# A nanobody on the strand face of a PilZ domain

The surface covered by this nanobody lay mostly on the strands of a bacterial PilZ domain-containing protein, where nonpolar side chains sat beside lysine and arginine. Structures and binding outcomes alike were predicted, not measured.

Target: MADSVDSMEKRRHQRRKVKITALLKMGIYLSGRGYAKDISLSGMCLVAPNLFKFIKQSQINDYLGAHIRIMFPSHALTVTGTLVRIDSAKGEGALAITNTSNDDAWQNICSG

Starting nanobody: EVQLVESGGGLVQAGGSLRLSCVASGITISNSSLAWYRQPPGNERDWVATIFGSSTFYADSVKGRFTVSRDNAKNTLYLQMNSLEPEDTATYYCWDFDNNIWGQGTLVTVSS

Folding the sequences together gives this model.
Amino acid sequence: MADSVDSMEKRRHQRRKVKITALLKMGIYLSGRGYAKDISLSGMCLVAPNLFKFIKQSQINDYLGAHIRIMFPSHALTVTGTLVRIDSAKGEGALAITNTSNDDAWQNICSG
Amino acid sequence: EVQLVESGGGLVQAGGSLRLSCVASGITISNSSLAWYRQPPGNERDWVATIFGSSTFYADSVKGRFTVSRDNAKNTLYLQMNSLEPEDTATYYCWDFDNNIWGQGTLVTVSS
């Protein structure tokens, strides 16, 4: 029972490797095209050099915790969350998910 | 309360042009994230184009032929469709990402 609960929580965070085209928006003026390179029920890693490479190292802390919206065109699905990590050199950002436009669809995508 | 109403669909010969409109209420379209999707008869809904902040994005199948734009004074999103092909036949839908609201659609039929 306790082990089963712990196992389900760990699977909620397990990352599935993917390459799903994503459109990203942070605030009013920052948007770009990229892709999700891994996903879980609770988060994802996004590759979007045209957005994340323009964030200087001195600015990273200003963006952590910012709300970011992701649109996945192939699934007509929107995911929102907060930035928890930025690797500007790689043009990557990690997102902790707070909401989806369709939780069942997101769960299916994460299961593969 | 957000509402989206599409119009401008109809019958057009291959090679022709058509402009679809999506009139929005309850949002300010200049600040909104909006997309066009289409559903061919008997098929899934496919992504067509997105306006996301100040950027526009297109499906490969329509790039160079279709243009998404907005008129802030009329609170209206447009899809200009040029060089239409029979494969463009579909019901076209407007989608507001931020509020997860779909319009009711407008039918475009492209005859050969």

Numbering runs sequentially along each chain, without an antibody scheme. Target Leu23, Met71, Pro73 and Ala76 formed the nonpolar surface, flanked by target Lys25, Arg33 and Arg69. Every replacement was made in the binder, and each design was built on and compared with the current lead, initially the starting nanobody.

## CDR2 and CDR3 across the strands

With p.Phe52Tyr + p.Asp98Tyr, predicted binding was far weaker. Phe52 in CDR2 had rested on target Leu23, Leu24 and Lys25, while Asp98 in CDR3 had formed a salt bridge with target Arg69. No reliable pose emerged, and neither tyrosine could be blamed individually.

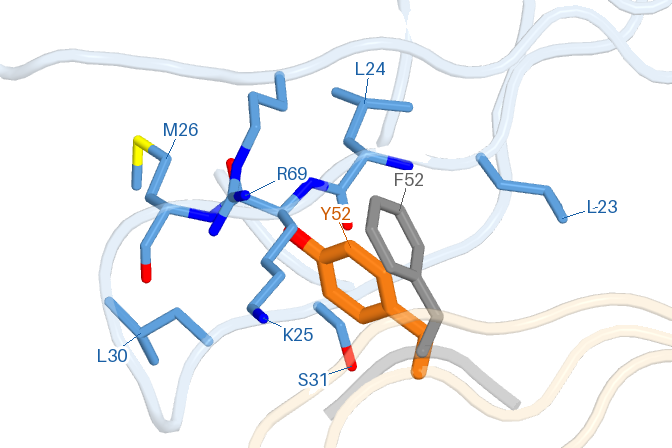
The p.Phe52Tyr replacement overlaid on the earlier pose near Leu23, Leu24 and Lys25, with the old side chain gray, the new one orange and target residues blue. The close-ups each come from a single predicted structure, whose polar contacts are dashed; the text counts only contacts that most of the models share.

The single replacement p.Phe52Lys ranked far lower. Its placement was also uncertain, but exchanging a ring for a positive charge near target Lys25 and Arg69 plausibly cost packing and added repulsion.

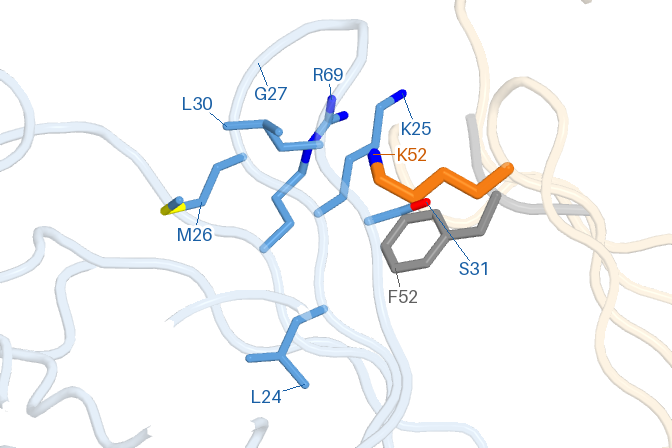
The p.Phe52Lys replacement overlaid on the earlier pose, near target Leu24, Lys25 and Arg69.

For p.Tyr58Gln, the ranking was essentially unchanged. Both side chains only grazed target Arg33, suggesting that this CDR2 position had little need of a ring.

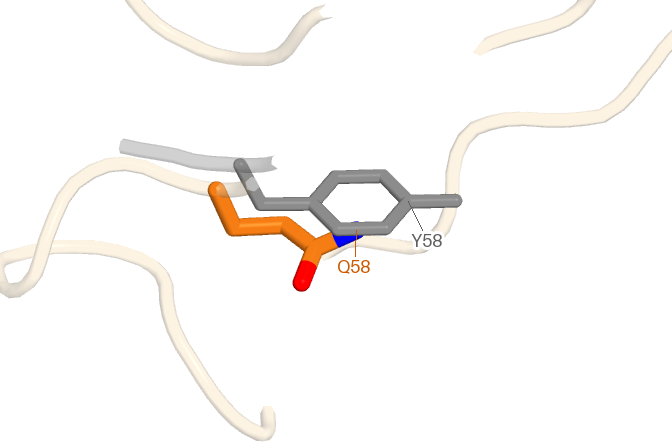
The p.Tyr58Gln replacement, with no target residue close enough to be drawn.

The p.Asp98Gln replacement was expected to help, and became the current lead. The salt bridge with target Arg69 gave way to marginal contact with a neutral amide. Exposed ion pairs can contribute little, but the contacts did not explain the gain.

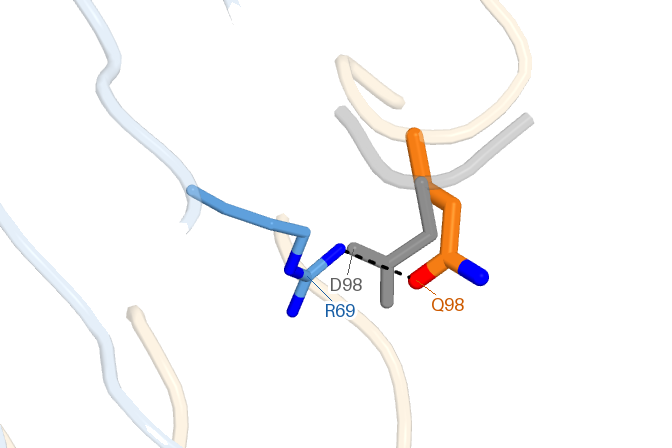
The p.Asp98Gln replacement beside target Arg69.

Under p.Phe57Trp + p.Tyr58Asn + p.Phe97Met, the modelled interface deteriorated sharply. In the lead, Phe57 lay against target Leu23, Gly32 and Arg33, Tyr58 made a backbone hydrogen bond to target Arg33, and Phe97 covered target Met71 and Thr78. Without a dependable new pose, the cause stayed unresolved.

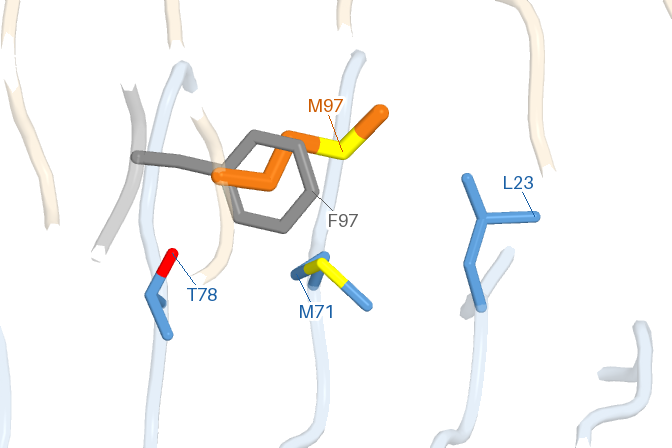
The p.Phe97Met replacement near target Leu23, Met71 and Thr78.

The design p.Gly53Asp + p.Tyr58Met + p.Phe97Gly ranked higher and became the current lead. Where Gly53 had brushed target Lys25, Asp53 formed a salt bridge with target Arg69. Met58 kept the backbone bond to target Arg33, and Gly97 traded the ring's packing for a backbone hydrogen bond to target Thr78. Binder Trp47 also reached target Leu23, while Phe52 exchanged contact with target Arg69 for Met71. Charge pairing and a closer backbone approach may both have contributed.

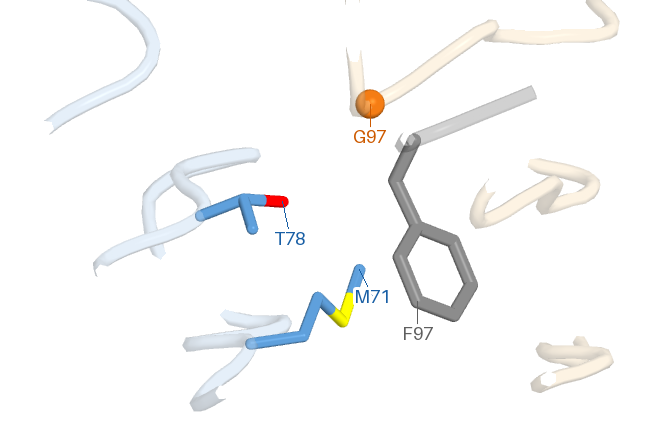
The p.Phe97Gly replacement beside target Met71 and Thr78.

## The CDR3 rim and the nonpolar centre

The predicted effect of p.Asn100Thr was negative. Asn100 in CDR3 had lightly touched target Ala76, Ser101 and Asn102, whereas threonine grazed only Ser101. Such faint contacts offered little explanation, though asparagine may have suited the loop's shape.

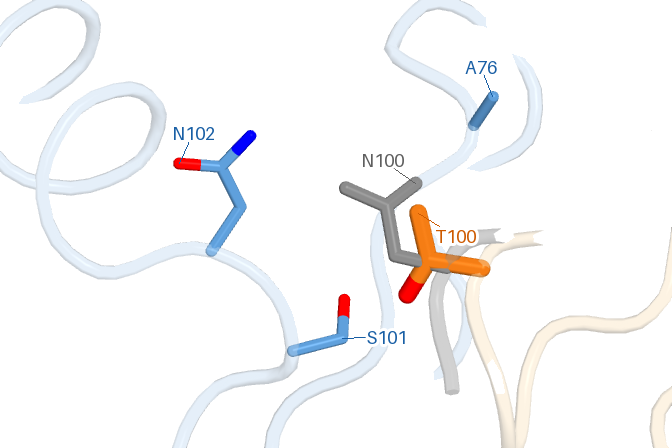
The p.Asn100Thr replacement near target Ala76, Ser101 and Asn102.

Tested alone, p.Phe52Tyr ranked lower. Tyrosine retained packing on target Leu23, Leu24 and Lys25 and hydrogen-bonded to the backbone of target Leu23 and Met71, but no longer packed against Met71. The new bonds may not have repaid the cost of burying a hydroxyl.

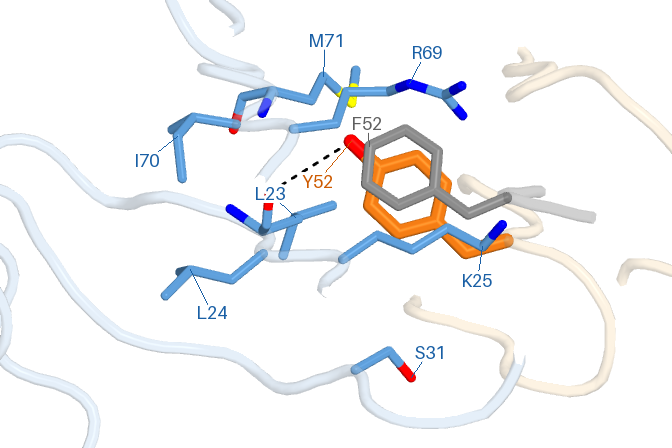
The p.Phe52Tyr replacement among target Leu23, Leu24, Lys25 and Met71.

Predicted binding was much weaker with p.Thr50Ser + p.Ser55Arg + p.Phe57His. In CDR2, Thr50 had contacted target Leu23 and Met71, Ser55 had hydrogen-bonded to target Ser31, and Phe57 had covered target Leu23 and Gly32. The model found no convincing arrangement. Reduced nonpolar surface and another positive charge facing a basic patch were both possible causes.

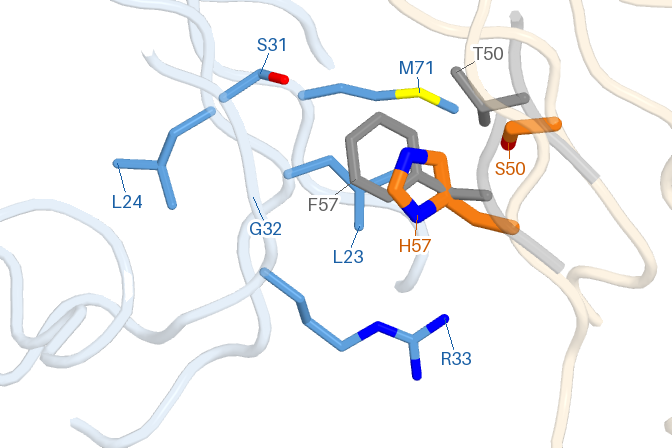
The p.Phe57His and p.Thr50Ser replacements near target Leu23, Gly32 and Met71.

The pair p.Thr50Trp + p.Gly97Tyr was expected to hurt considerably. Trp50 extended threonine's contacts to target Pro73 and Thr78, but Tyr97 lost the backbone bond to Thr78. Binder Tyr37 came off target Met71, and binder Trp47 and Phe52 came off target Leu23. The added bulk apparently displaced neighbouring packing.

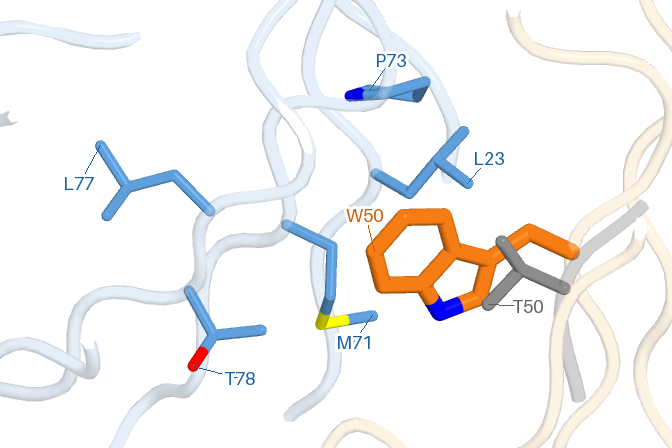
The p.Thr50Trp replacement against target Leu23, Met71, Pro73 and Thr78.

With p.Ser33His + p.Thr50Ser, the design ranked far lower. His33 in CDR1 preserved serine's hydrogen bond to target Arg69 and added packing there, but Ser50 scarcely reached target Leu23 and Met71. Binder Phe52 lost target Leu24, and Gly97 lost its bond to target Thr78. Threonine's methyl group may have filled a useful space, although this pair did not isolate it.

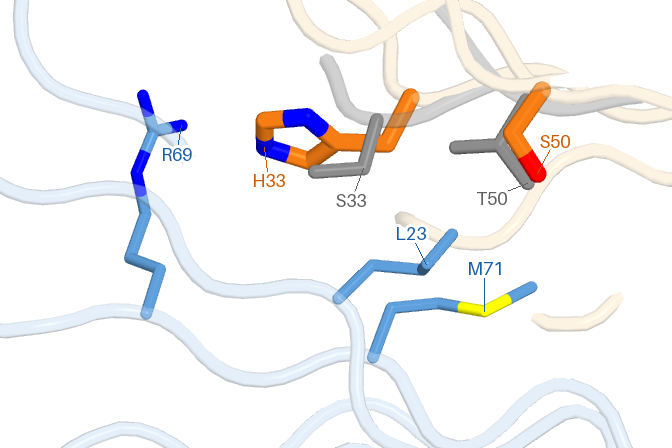
The p.Thr50Ser and p.Ser33His replacements facing target Leu23, Arg69 and Met71.

The modelled interface deteriorated greatly with p.Ala35Gly + p.Phe52Trp + p.Ser55Gly. Trp52 added contact with target Arg69 and a hydrogen bond to the backbone of target Leu24. The glycines, however, gave up Ala35's slight contact with target Met71 and Ser55's bond to target Ser31. Binder Tyr37 and Trp47 again lost target Met71 and Leu23, respectively, suggesting a disturbed centre.

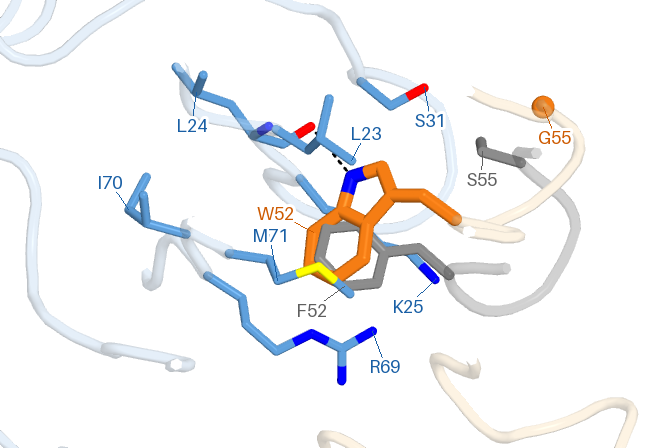
The p.Phe52Trp and p.Ser55Gly replacements near target Leu24, Ser31 and Arg69.

For p.Asn100Leu, the predicted effect was strongly negative. Leucine pressed against target Ser101 in place of asparagine's light contacts, while binder Trp47 lost target Leu23 and Trp95 lost target Leu77. A hydrophobic group on this polar rim may have shifted the binder.

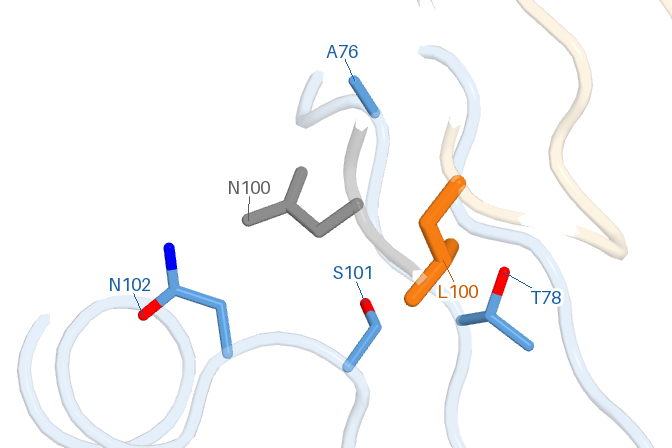
The p.Asn100Leu replacement near target Ala76, Thr78, Ser101 and Asn102.

## The basic patch and the Thr78 strand

The combination p.Phe52Trp + p.Asp53Gly + p.Asn100Arg ranked lower. Trp52 gained target Arg69 and Ile70 but left Leu24, and Arg100 hydrogen-bonded to the backbone of target Ser101. These additions apparently did not offset losing Asp53's salt bridge with target Arg69 and Gly97's bond to target Thr78.

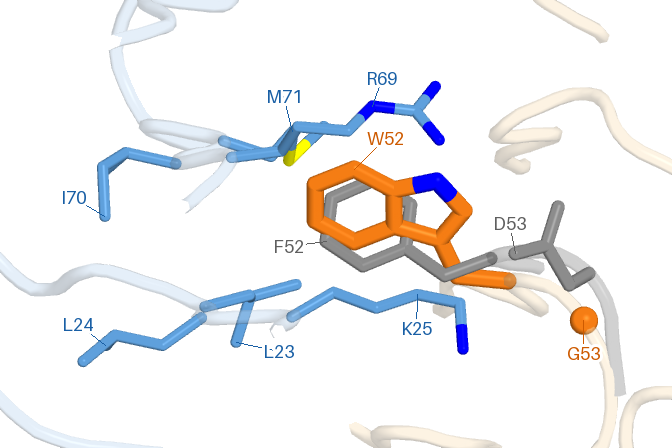
The p.Phe52Trp and p.Asp53Gly replacements near target Lys25, Arg69 and Ile70.

Predicted binding was stronger with p.Phe52Met + p.Ser55Asp, which became the current lead. Flexible Met52 lay along target Lys25 and Arg69, giving up the ring's contacts with target Leu23, Leu24 and Met71. Asp55 kept the hydrogen bond to target Ser31 and added a salt bridge with target Lys25, while binder Trp95 gained target Thr78. The pair plausibly complemented both the hydrocarbon stems and charged tips of the basic residues, though neither replacement was tested alone.

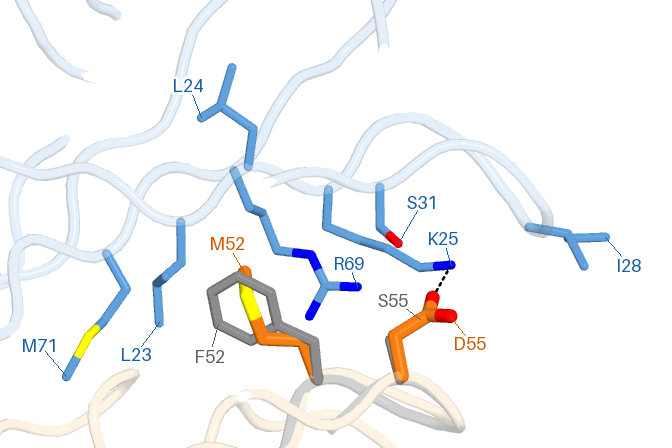
The p.Phe52Met and p.Ser55Asp replacements beside target Lys25, Ser31 and Arg69.

The small replacement p.Gly97Ser was expected to hurt. The backbone bond to target Thr78 disappeared, leaving only slight contact with target Thr78 and Ser101. Glycine's missing side chain or conformational freedom probably permitted that close approach.

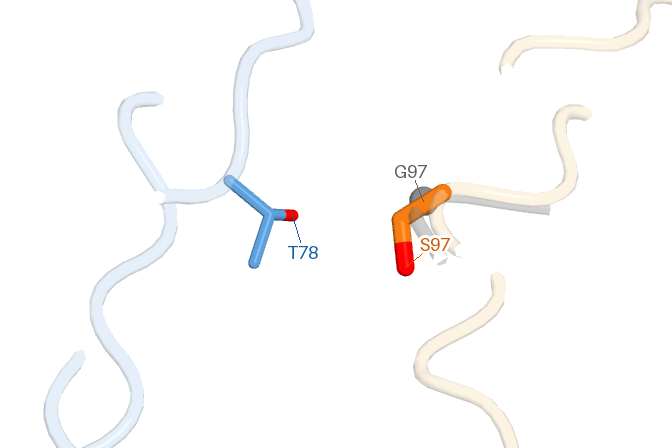
The p.Gly97Ser replacement beside target Thr78.

With p.Asp53Trp + p.Asn100Thr, predicted binding fell steeply. Trp53 still touched target Lys25 but could not form the salt bridge with Arg69. Thr100 bonded to the backbone of target Ser101, while binder Trp47 lost target Arg33 and Trp95 lost target Thr78. Thr100 had already ranked lower alone, so the missing charge was probably only part of the cause.

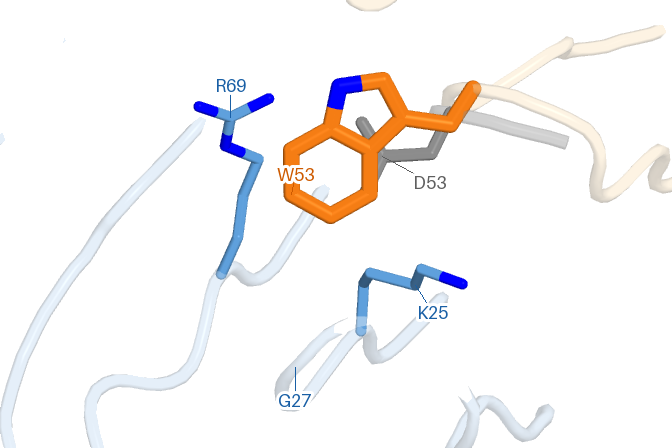
The p.Asp53Trp replacement near target Lys25, Gly27 and Arg69.

The reversion p.Gln98Asp left the ranking about level, and the lead kept glutamine. Gln98 had skimmed target Ser101, and Asp98 skimmed target Thr78 and Ser101 without restoring the bridge to Arg69, now paired with binder Asp53. Glutamine's earlier advantage apparently depended on its surroundings.

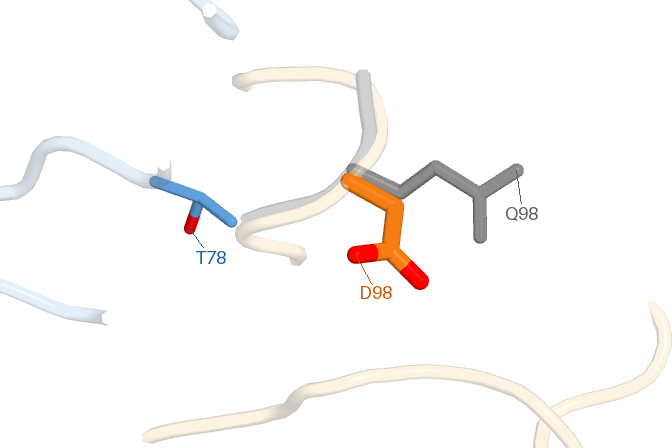
The p.Gln98Asp replacement near target Thr78.

## The complete interface

The best design carried p.Phe52Met + p.Gly53Asp + p.Ser55Asp + p.Tyr58Met + p.Phe97Gly + p.Asp98Gln. It ranked far higher than the starting nanobody, with a confidently predicted interface.

Final nanobody: EVQLVESGGGLVQAGGSLRLSCVASGITISNSSLAWYRQPPGNERDWVATIMDSDTFMADSVKGRFTVSRDNAKNTLYLQMNSLEPEDTATYYCWDGQNNIWGQGTLVTVSS

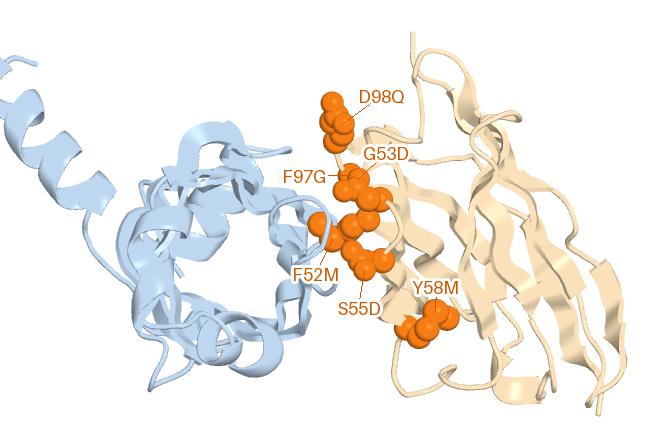
The final complex, with the target pale blue, the binder pale orange and side chains that differ from the start as orange spheres.

The predictions favored a nonpolar centre with acidic partners beside it. Binder Tyr37, Trp47, Phe57, Trp95 and Trp102, with compact Thr50, covered the surface around target Leu23, Met71, Pro73 and Ala76. Binder Asp53, Asp55 and Asp60 paired with target Arg69, Lys25 and Arg33, respectively. Flexible, nonpolar Met52 suited the basic stems when accompanied by Asp55, and small, polar Ser33 hydrogen-bonded to target Arg69.

In CDR3, the models preferred glycine at 97, for its backbone bond to target Thr78, and asparagine at 100. Binder positions 58 and 98 were more tolerant. The predictions argued against lysine or tyrosine at 52, threonine or leucine at 100 and even serine at 97. Less directly, they disfavored removing the acid at 53 or adding central bulk that displaced existing packing.